The target is a LysR family transcriptional regulator from Actinomycetes, and the sequence used here may be a single domain of it. The site of interest spans helical surface, a short stretch of strand and the adjoining loops.

Target sequence: MEIRSLQYAVTLAEELHFGRAARRHHIATPPFGRHIRRLERELGRTLFQRSSRRVTLTPEGERFVDRARAILADINELAASLRADGGMPYAREPHRHSGPPRPCSCWGARRRST

The starting design is an 82-residue minibinder: NSDELENLLEPFYDIIALLDEKEEREGGKENPEITAIKARAFAAIATGRSRVRRTGRLTRRTRQFLRRAYDTIARAAKRVLQ

In silico complex, binder last:
Amino acid sequence: MEIRSLQYAVTLAEELHFGRAARRHHIATPPFGRHIRRLERELGRTLFQRSSRRVTLTPEGERFVDRARAILADINELAASLRADGGMPYAREPHRHSGPPRPCSCWGARRRST
Amino acid sequence: NSDELENLLEPFYDIIALLDEKEEREGGKENPEITAIKARAFAAIATGRSRVRRTGRLTRRTRQFLRRAYDTIARAAKRVLQ
Repeated sequence: MEIRSLQYAVTLAEELHFGRAARRHHIATPPFGRHIRRLERELGRTLFQRSSRRVTLTPEGERFVDRARAILADINELAASLRADGGMPYAREPHRHSGPPRPCSCWGARRRST
Repeated sequence: NSDELENLLEPFYDIIALLDEKEEREGGKENPEITAIKARAFAAIATGRSRVRRTGRLTRRTRQFLRRAYDTIARAAKRVLQ
């Protein structure tokens, strides 16, 4: 399970639409959908219910997304705590590897002050 | 097995994704024709999964069902995506 999978799941939970979610990540909708389905298979759980008219979260999806948001926030905080202010002693080396294809550099370059 | 079923279902999900993409390009408003085609694709997916769940395996009849459903749905989607 990759950090990208957490990012995609969180974005889909916000958009509840595969096309809009894919556009936010600057990829075509089919590969975005494949990432989500692969994640669900890896977890053995359905996170999103789909019909021809809408997308909704399952209860498992809500729990997963809540935790995914917290994990992503901790990653951002870790990176921010190590930047700009001379590297606070308890805040360590920033690592931007979680987003090497980072057209959105907010994950790798942001400061804690957001 | 489950991997073989998922390989047969992936093209249906690809059609759904392309239709979602077209809706987004056209301002995001629901298009009844797109909605109807997506409904047929989701129904085919659900039927395929249900048959495998019931019989415990991917039968030749289920493979043939999915192939025929895909051909029909793909033709309808191509007309809309032009």

The binder's first helix lies across target residues around Gly19 to Arg23 and Thr29 to Arg37, and also reaches Arg50. Its second helix meets the target from Arg50 to Arg53. All structures and outcomes here come from comparing computed models, not from measurement. Each round makes one change to the reference, meaning the best design so far, and is judged against it.

Round 1 makes p.Phe42Val in the second helix, where the binder's phenylalanine rests against target Arg50, Ser51 and Ser52. The change is predicted to impair binding and is dropped. Valine reaches only Ser51, and although binder Ile16 now meets Arg50, binder Glu24 loses touch with target Gly19. The broad ring probably covers this stretch in a way that a small branched side chain cannot.

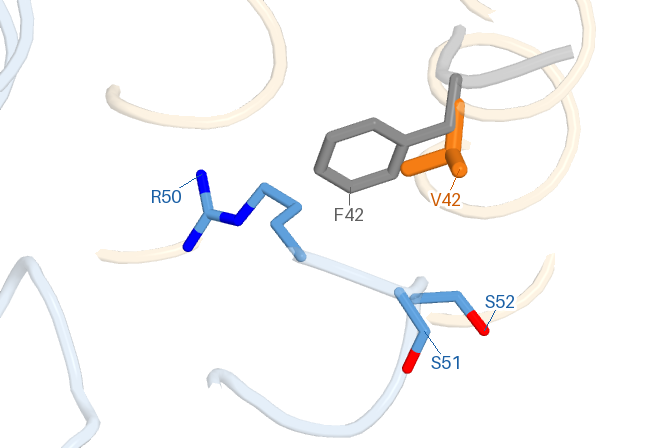
The p.Phe42Val change beside target Arg50, Ser51 and Ser52, with the old side chain in gray, the new one in orange and target residues in blue. These views use one predicted model apiece and draw its polar contacts as dashes; the text counts only contacts that most of the models share.

Binder Asp20, in the first helix, forms a salt bridge with target Arg50, and round 2 tests p.Asp20Gln. The variant is expected to be a much weaker binder, so aspartate stays. Glutamine lies against target Phe18 and makes no salt bridge, which suggests that a neutral amide is a poor substitute for the charge pair.

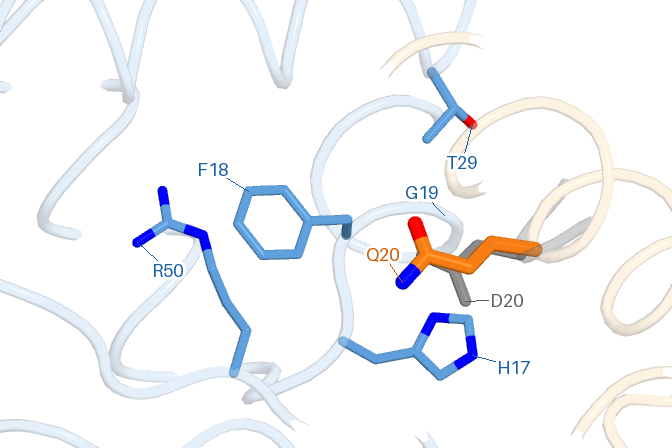
The p.Asp20Gln change, with target Phe18, Arg50 and nearby residues.

Round 3 introduces p.Glu24Arg, a turn farther along the helix. The glutamate lies against target Gly19, Arg20 and Arg23 and pairs with the charge of Arg23. This change is computed to be strongly unfavorable and is discarded. Arginine touches the same residues but puts a positive charge near Arg23, while binder Glu21 loses part of its hold on target Thr29. Repulsion between the arginines is the likely cause.

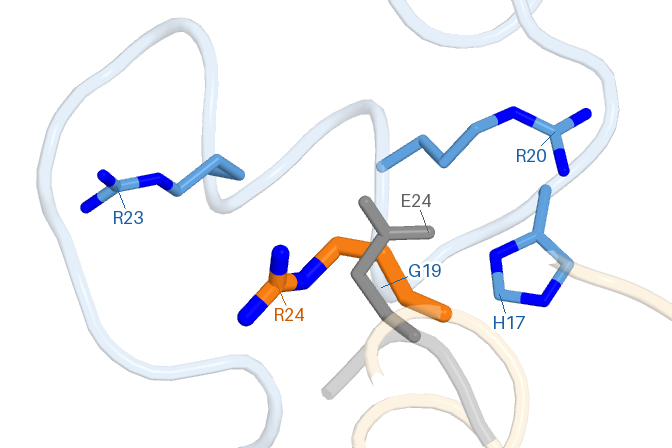
The p.Glu24Arg change against target Gly19, Arg20 and Arg23.

In round 4 the change is p.Glu21Gln. This first-helix glutamate sits against target Thr29 and hydrogen-bonds to its side chain and backbone. The variant is predicted to bind more tightly and becomes the reference. Glutamine makes the same contacts, so they do not explain the gain. One possibility is that a neutral amide, which can both donate and accept hydrogen bonds, costs less to remove from water than a carboxylate.

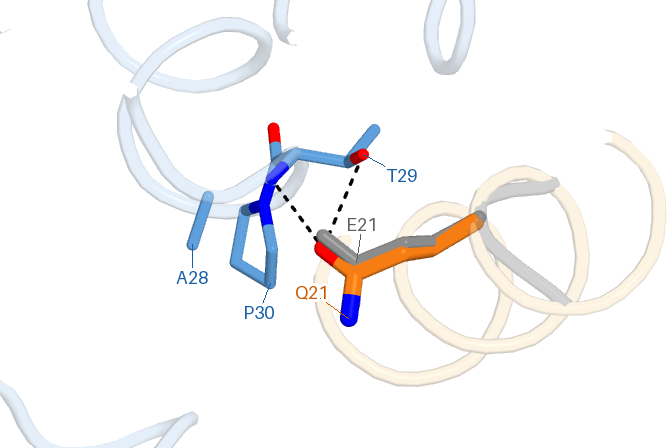
The p.Glu21Gln change near target Ala28, Thr29 and Pro30, with the old binder laid onto the new pose.

Round 5 applies p.Ala17Asp to a small first-helix residue that nestles against target Thr29 and Pro30. The result is a better predicted binder, and Asp17 is carried forward with Gln21. Aspartate keeps the alanine's contacts and adds salt bridges to target Arg37 and Arg50, though binder Glu10 no longer rests on target Arg34. A short acid appears well placed here to engage both arginines at once.

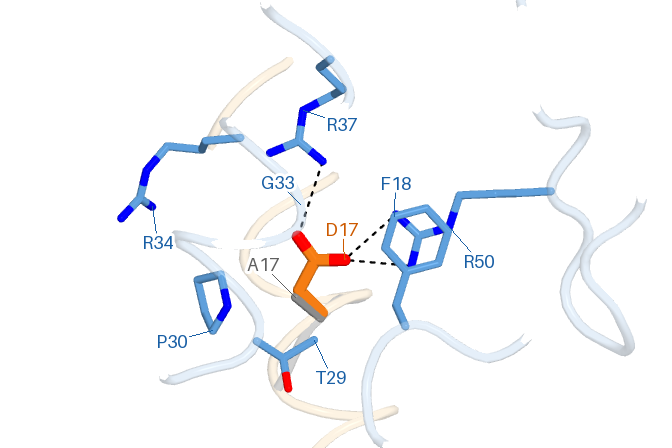
The p.Ala17Asp change among target Thr29, Pro30, Arg37 and Arg50.

One turn earlier, binder Tyr13 lies against target Arg37, and round 6 tries p.Tyr13Glu. The change is computed to be unfavorable, so tyrosine remains. Glutamate still touches Arg37 and even forms a salt bridge with it, and binder Glu10 regains its contact with target Arg34. Since Arg37 already has acidic partners, an aromatic surface may be worth more than another charge.

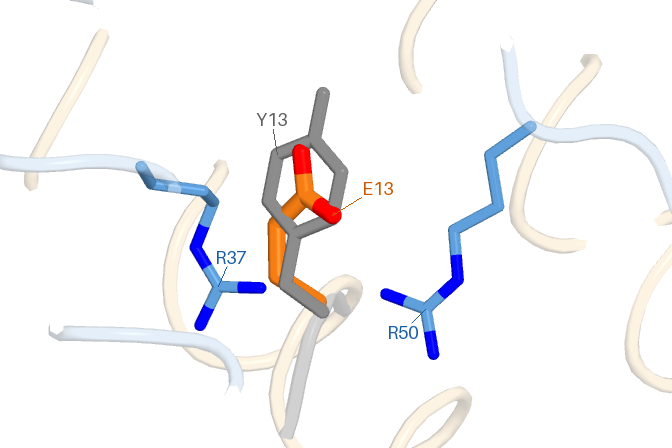
The p.Tyr13Glu change with target Arg37 and Arg50.

Round 7 makes p.Glu6Asp near the start of the first helix, where the glutamate only grazes target Arg41. Predicted binding is essentially unchanged, and the reference stands. Aspartate is just as marginal a contact, so the length of this peripheral acid seems to matter little.

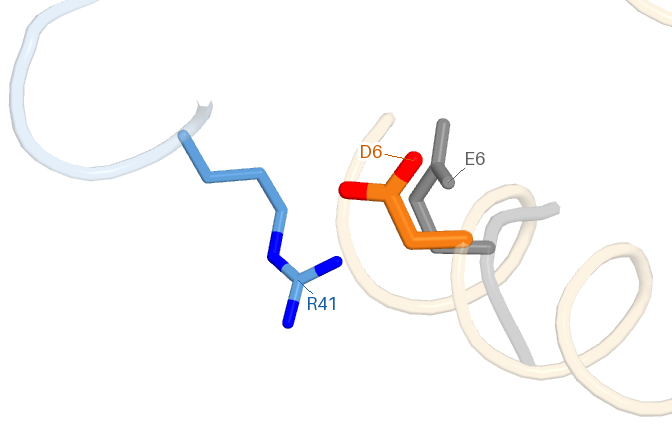
The p.Glu6Asp change beside target Arg41.

Binder Leu18 leans on target Pro30 from the first helix, and round 8 introduces p.Leu18Ser. The variant is expected to bind about as well as the reference, which keeps its leucine. Serine hardly reaches Pro30, implying that this hydrophobic contact contributes little.

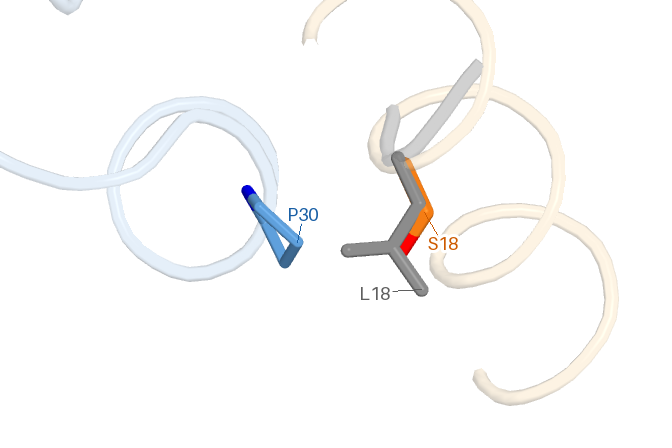
The p.Leu18Ser change beside target Pro30.

Round 9 tests p.Glu24Val, replacing the glutamate that covers target Gly19, Arg20 and Arg23 and forms a salt bridge with Arg23. The change is predicted to improve binding, and Val24 joins Asp17 and Gln21 in the reference. Valine gives up the salt bridge but covers the same residues, and binder Asp20 now also touches target His17. Taken with round 3, this suggests that the position favors compact nonpolar packing, needs no negative charge and tolerates a positive one poorly.

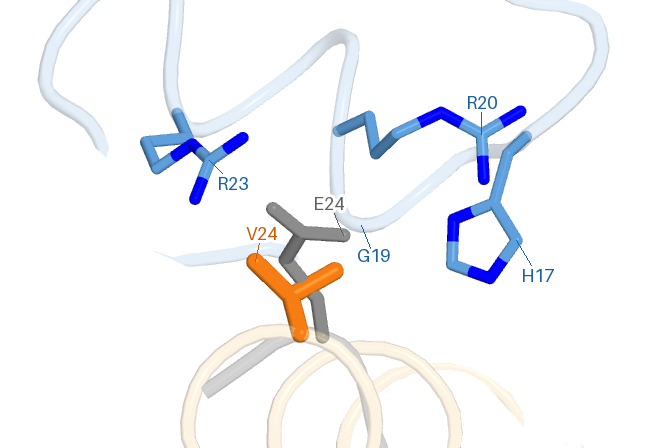
The p.Glu24Val change against target His17, Gly19, Arg20 and Arg23.

Next door, binder Glu23 makes only glancing contact with target His17, and round 10 applies p.Glu23Gly. This variant is a poorer predicted binder and is set aside. Glycine has no consistent contact with the target, and binder Thr35 comes away from target Ser52. So little direct contact is lost that the cause may be glycine's tendency to destabilize helices.

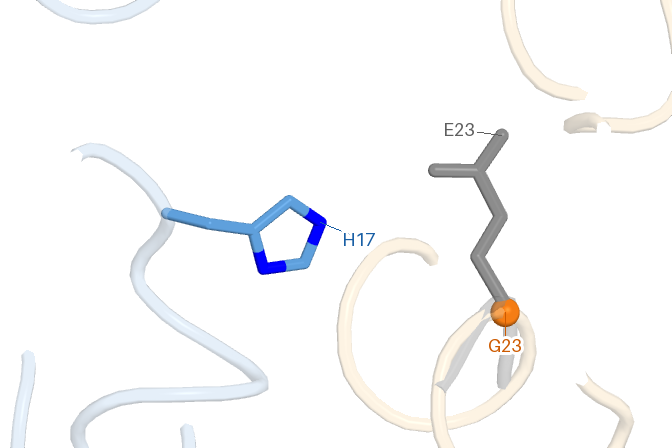
The p.Glu23Gly change near target His17.

Round 11 makes p.Glu10Phe in the first helix, where the reference glutamate forms salt bridges with target Arg37 and Arg41. The variant is predicted to bind more weakly and is not kept. Phenylalanine rests on Arg41, while binder Asp14 picks up a salt bridge to Arg37. These new contacts apparently fail to make up for an acid that spans both arginines.

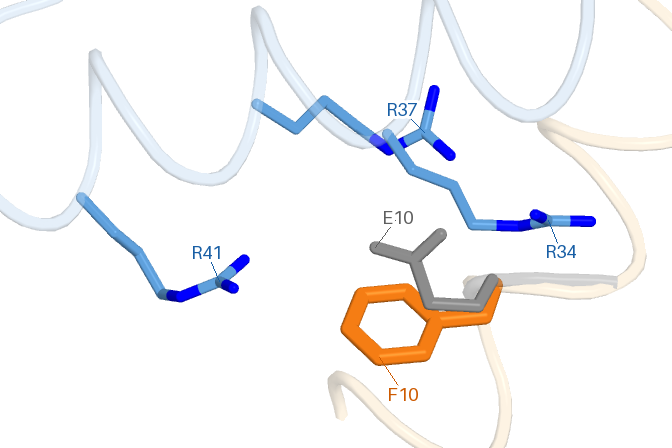
The p.Glu10Phe change with target Arg34, Arg37 and Arg41.

In round 12, p.Asp14Arg reverses the charge of a first-helix residue that pairs with target Arg34. The computed effect is roughly neutral, and Asp14 is retained. The new arginine loses the salt bridge and lies against target Pro30. Either that contact offsets the loss, or the original bridge is worth little, as is common for charge pairs exposed to water.

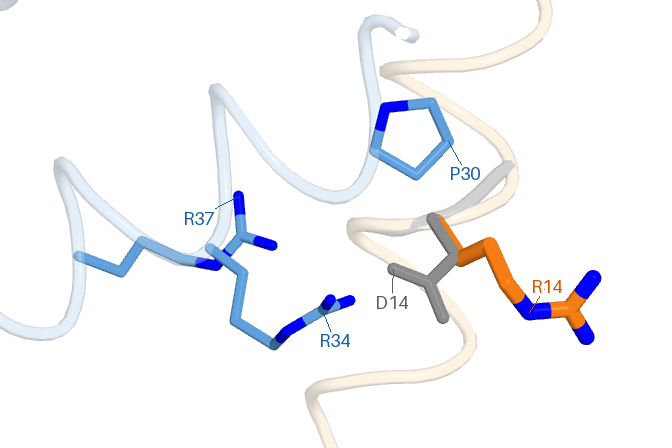
The p.Asp14Arg change with target Pro30, Arg34 and Arg37.

Round 13 tries p.Tyr13Lys, again replacing the ring that lies on target Arg37. The change is predicted to impair binding severely and is rejected. The variant cannot be placed reliably on the target, so its contacts are unknown. Both replacements at this position remove the ring, and lysine probably adds repulsion from the nearby arginines.

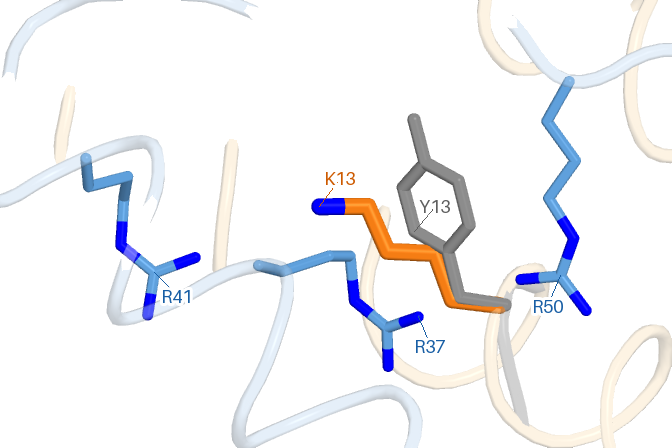
The p.Tyr13Lys variant laid onto the earlier design's pose, with target Arg37, Arg41 and Arg50.

Binder Asp17 touches target Thr29 and Pro30 while bridging Arg37 and Arg50, and round 14 introduces p.Asp17Leu. The result is a far poorer predicted binder, leaving the reference as it is. Leucine contacts target Phe18, Thr29, Pro30 and Gly33, and contacts shift elsewhere along the helix, including a new salt bridge from binder Glu6 to Arg37. Wider packing seems unable to replace a negative charge at this spot.

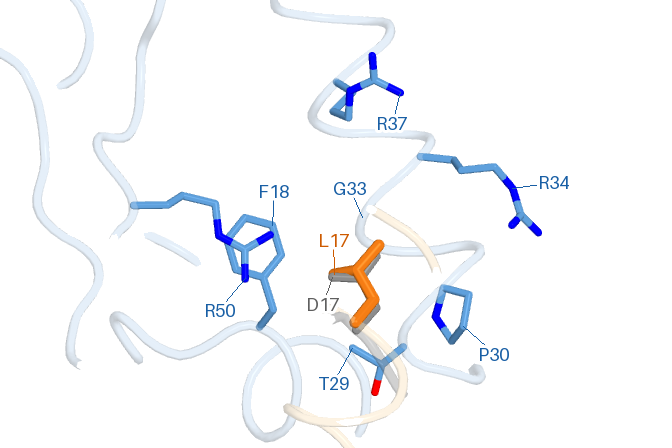
The p.Asp17Leu change among target Phe18, Thr29, Pro30, Gly33, Arg37 and Arg50.

Round 15 applies p.Asp17Lys to the same aspartate between target Arg37 and Arg50. This is computed to be highly unfavorable, and aspartate stays. No dependable bound arrangement emerges from which to read contacts, but a positive side chain would plausibly repel both arginines.

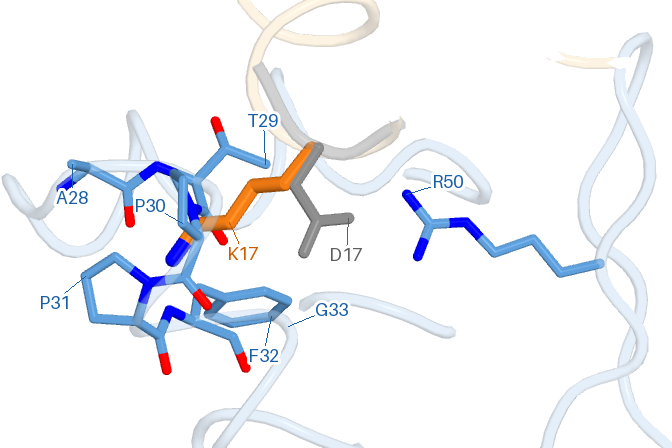
The p.Asp17Lys variant laid onto the earlier design's pose, with target Ala28 to Gly33 and Arg50.

On the second helix, binder Lys38 lies along target Ser52 and hydrogen-bonds to its backbone. Round 16 tests p.Lys38Asn, which is predicted to bind much more weakly and is dropped. Asparagine scarcely reaches Ser52, and binder Thr35 also loses that residue, although binder Asp14 gains a salt bridge to target Arg37. The shorter side chain probably cannot span the gap to the loop's backbone.

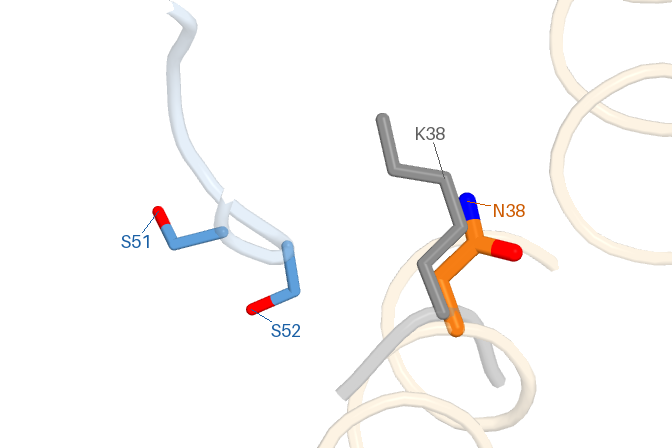
The p.Lys38Asn change beside target Ser51 and Ser52.

Round 17 makes p.Asp20Gly, removing a side chain that touches target His17 and pairs with Arg50. The variant is expected to be a far weaker binder, so Asp20 is kept. Glycine only brushes His17, and binder Thr35 again leaves target Ser52 while binder Asp14 pairs with target Arg37. Helix flexibility may contribute, but glutamine and glycine both lose the Arg50 salt bridge, making that the likeliest shared cause.

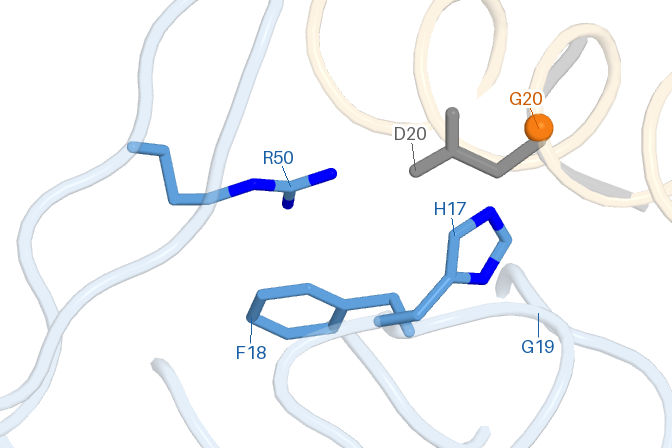
The p.Asp20Gly change with target His17, Phe18, Gly19 and Arg50.

In round 18, p.Ile16Met alters a first-helix residue that lightly touches target Arg50. The change is computed to be unfavorable and is not adopted. Methionine makes fuller contact with Arg50, but binder Thr35 loses its contact with target Ser52. The longer side chain may disturb how the second helix sits, though the contacts alone do not settle this.

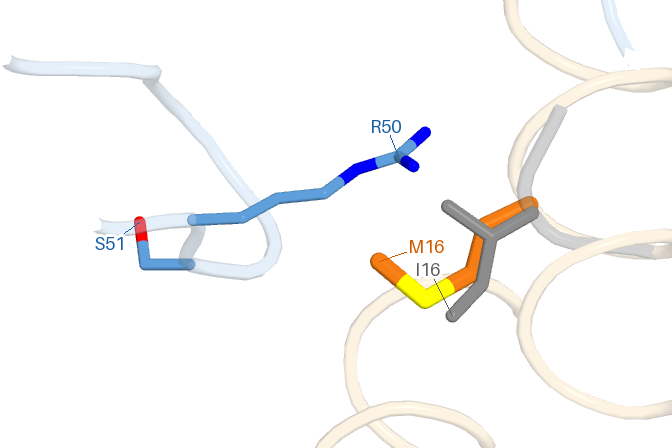
The p.Ile16Met change beside target Arg50 and Ser51.

The best design overall is the reference established in round 9, carrying p.Ala17Asp, p.Glu21Gln and p.Glu24Val. It is predicted to bind far more tightly than the starting design, and its interface is modelled with confidence.

Final sequence: NSDELENLLEPFYDIIDLLDQKEVREGGKENPEITAIKARAFAAIATGRSRVRRTGRLTRRTRQFLRRAYDTIARAAKRVLQ

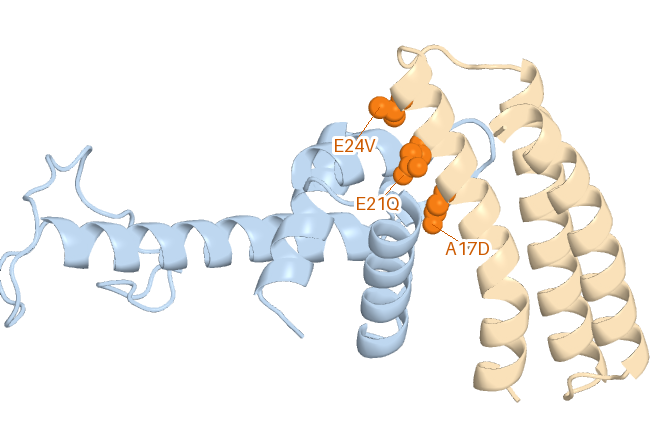
The whole final complex, with the target in pale blue, the binder in pale orange and the side chains that differ from the start as orange spheres.

Against this arginine-rich site, the predictions favor a binder with precisely placed acids. Binder Asp17 and Asp20 are central, the first bridging target Arg37 and Arg50 and the second pairing with Arg50, while binder Glu10 adds support at target Arg37 and Arg41. Negative charge is not favored everywhere, however. The predictions prefer an aromatic ring at binder position 13 against target Arg37, a neutral amide at 21 against Thr29, and a compact nonpolar side chain at 24 against Gly19, Arg20 and Arg23. On the second helix they favor a long hydrogen-bond donor at 38 to reach the backbone of target Ser52, and a large ring at 42 to cover Arg50 to Ser52.

Binder positions 6, 14 and 18 tolerate the changes tried. The predictions argue against positive charge at 13, 17 or 24, against trading the acids at 10 or 17 for hydrophobic bulk, against glycine at 20 or 23, and against methionine at 16.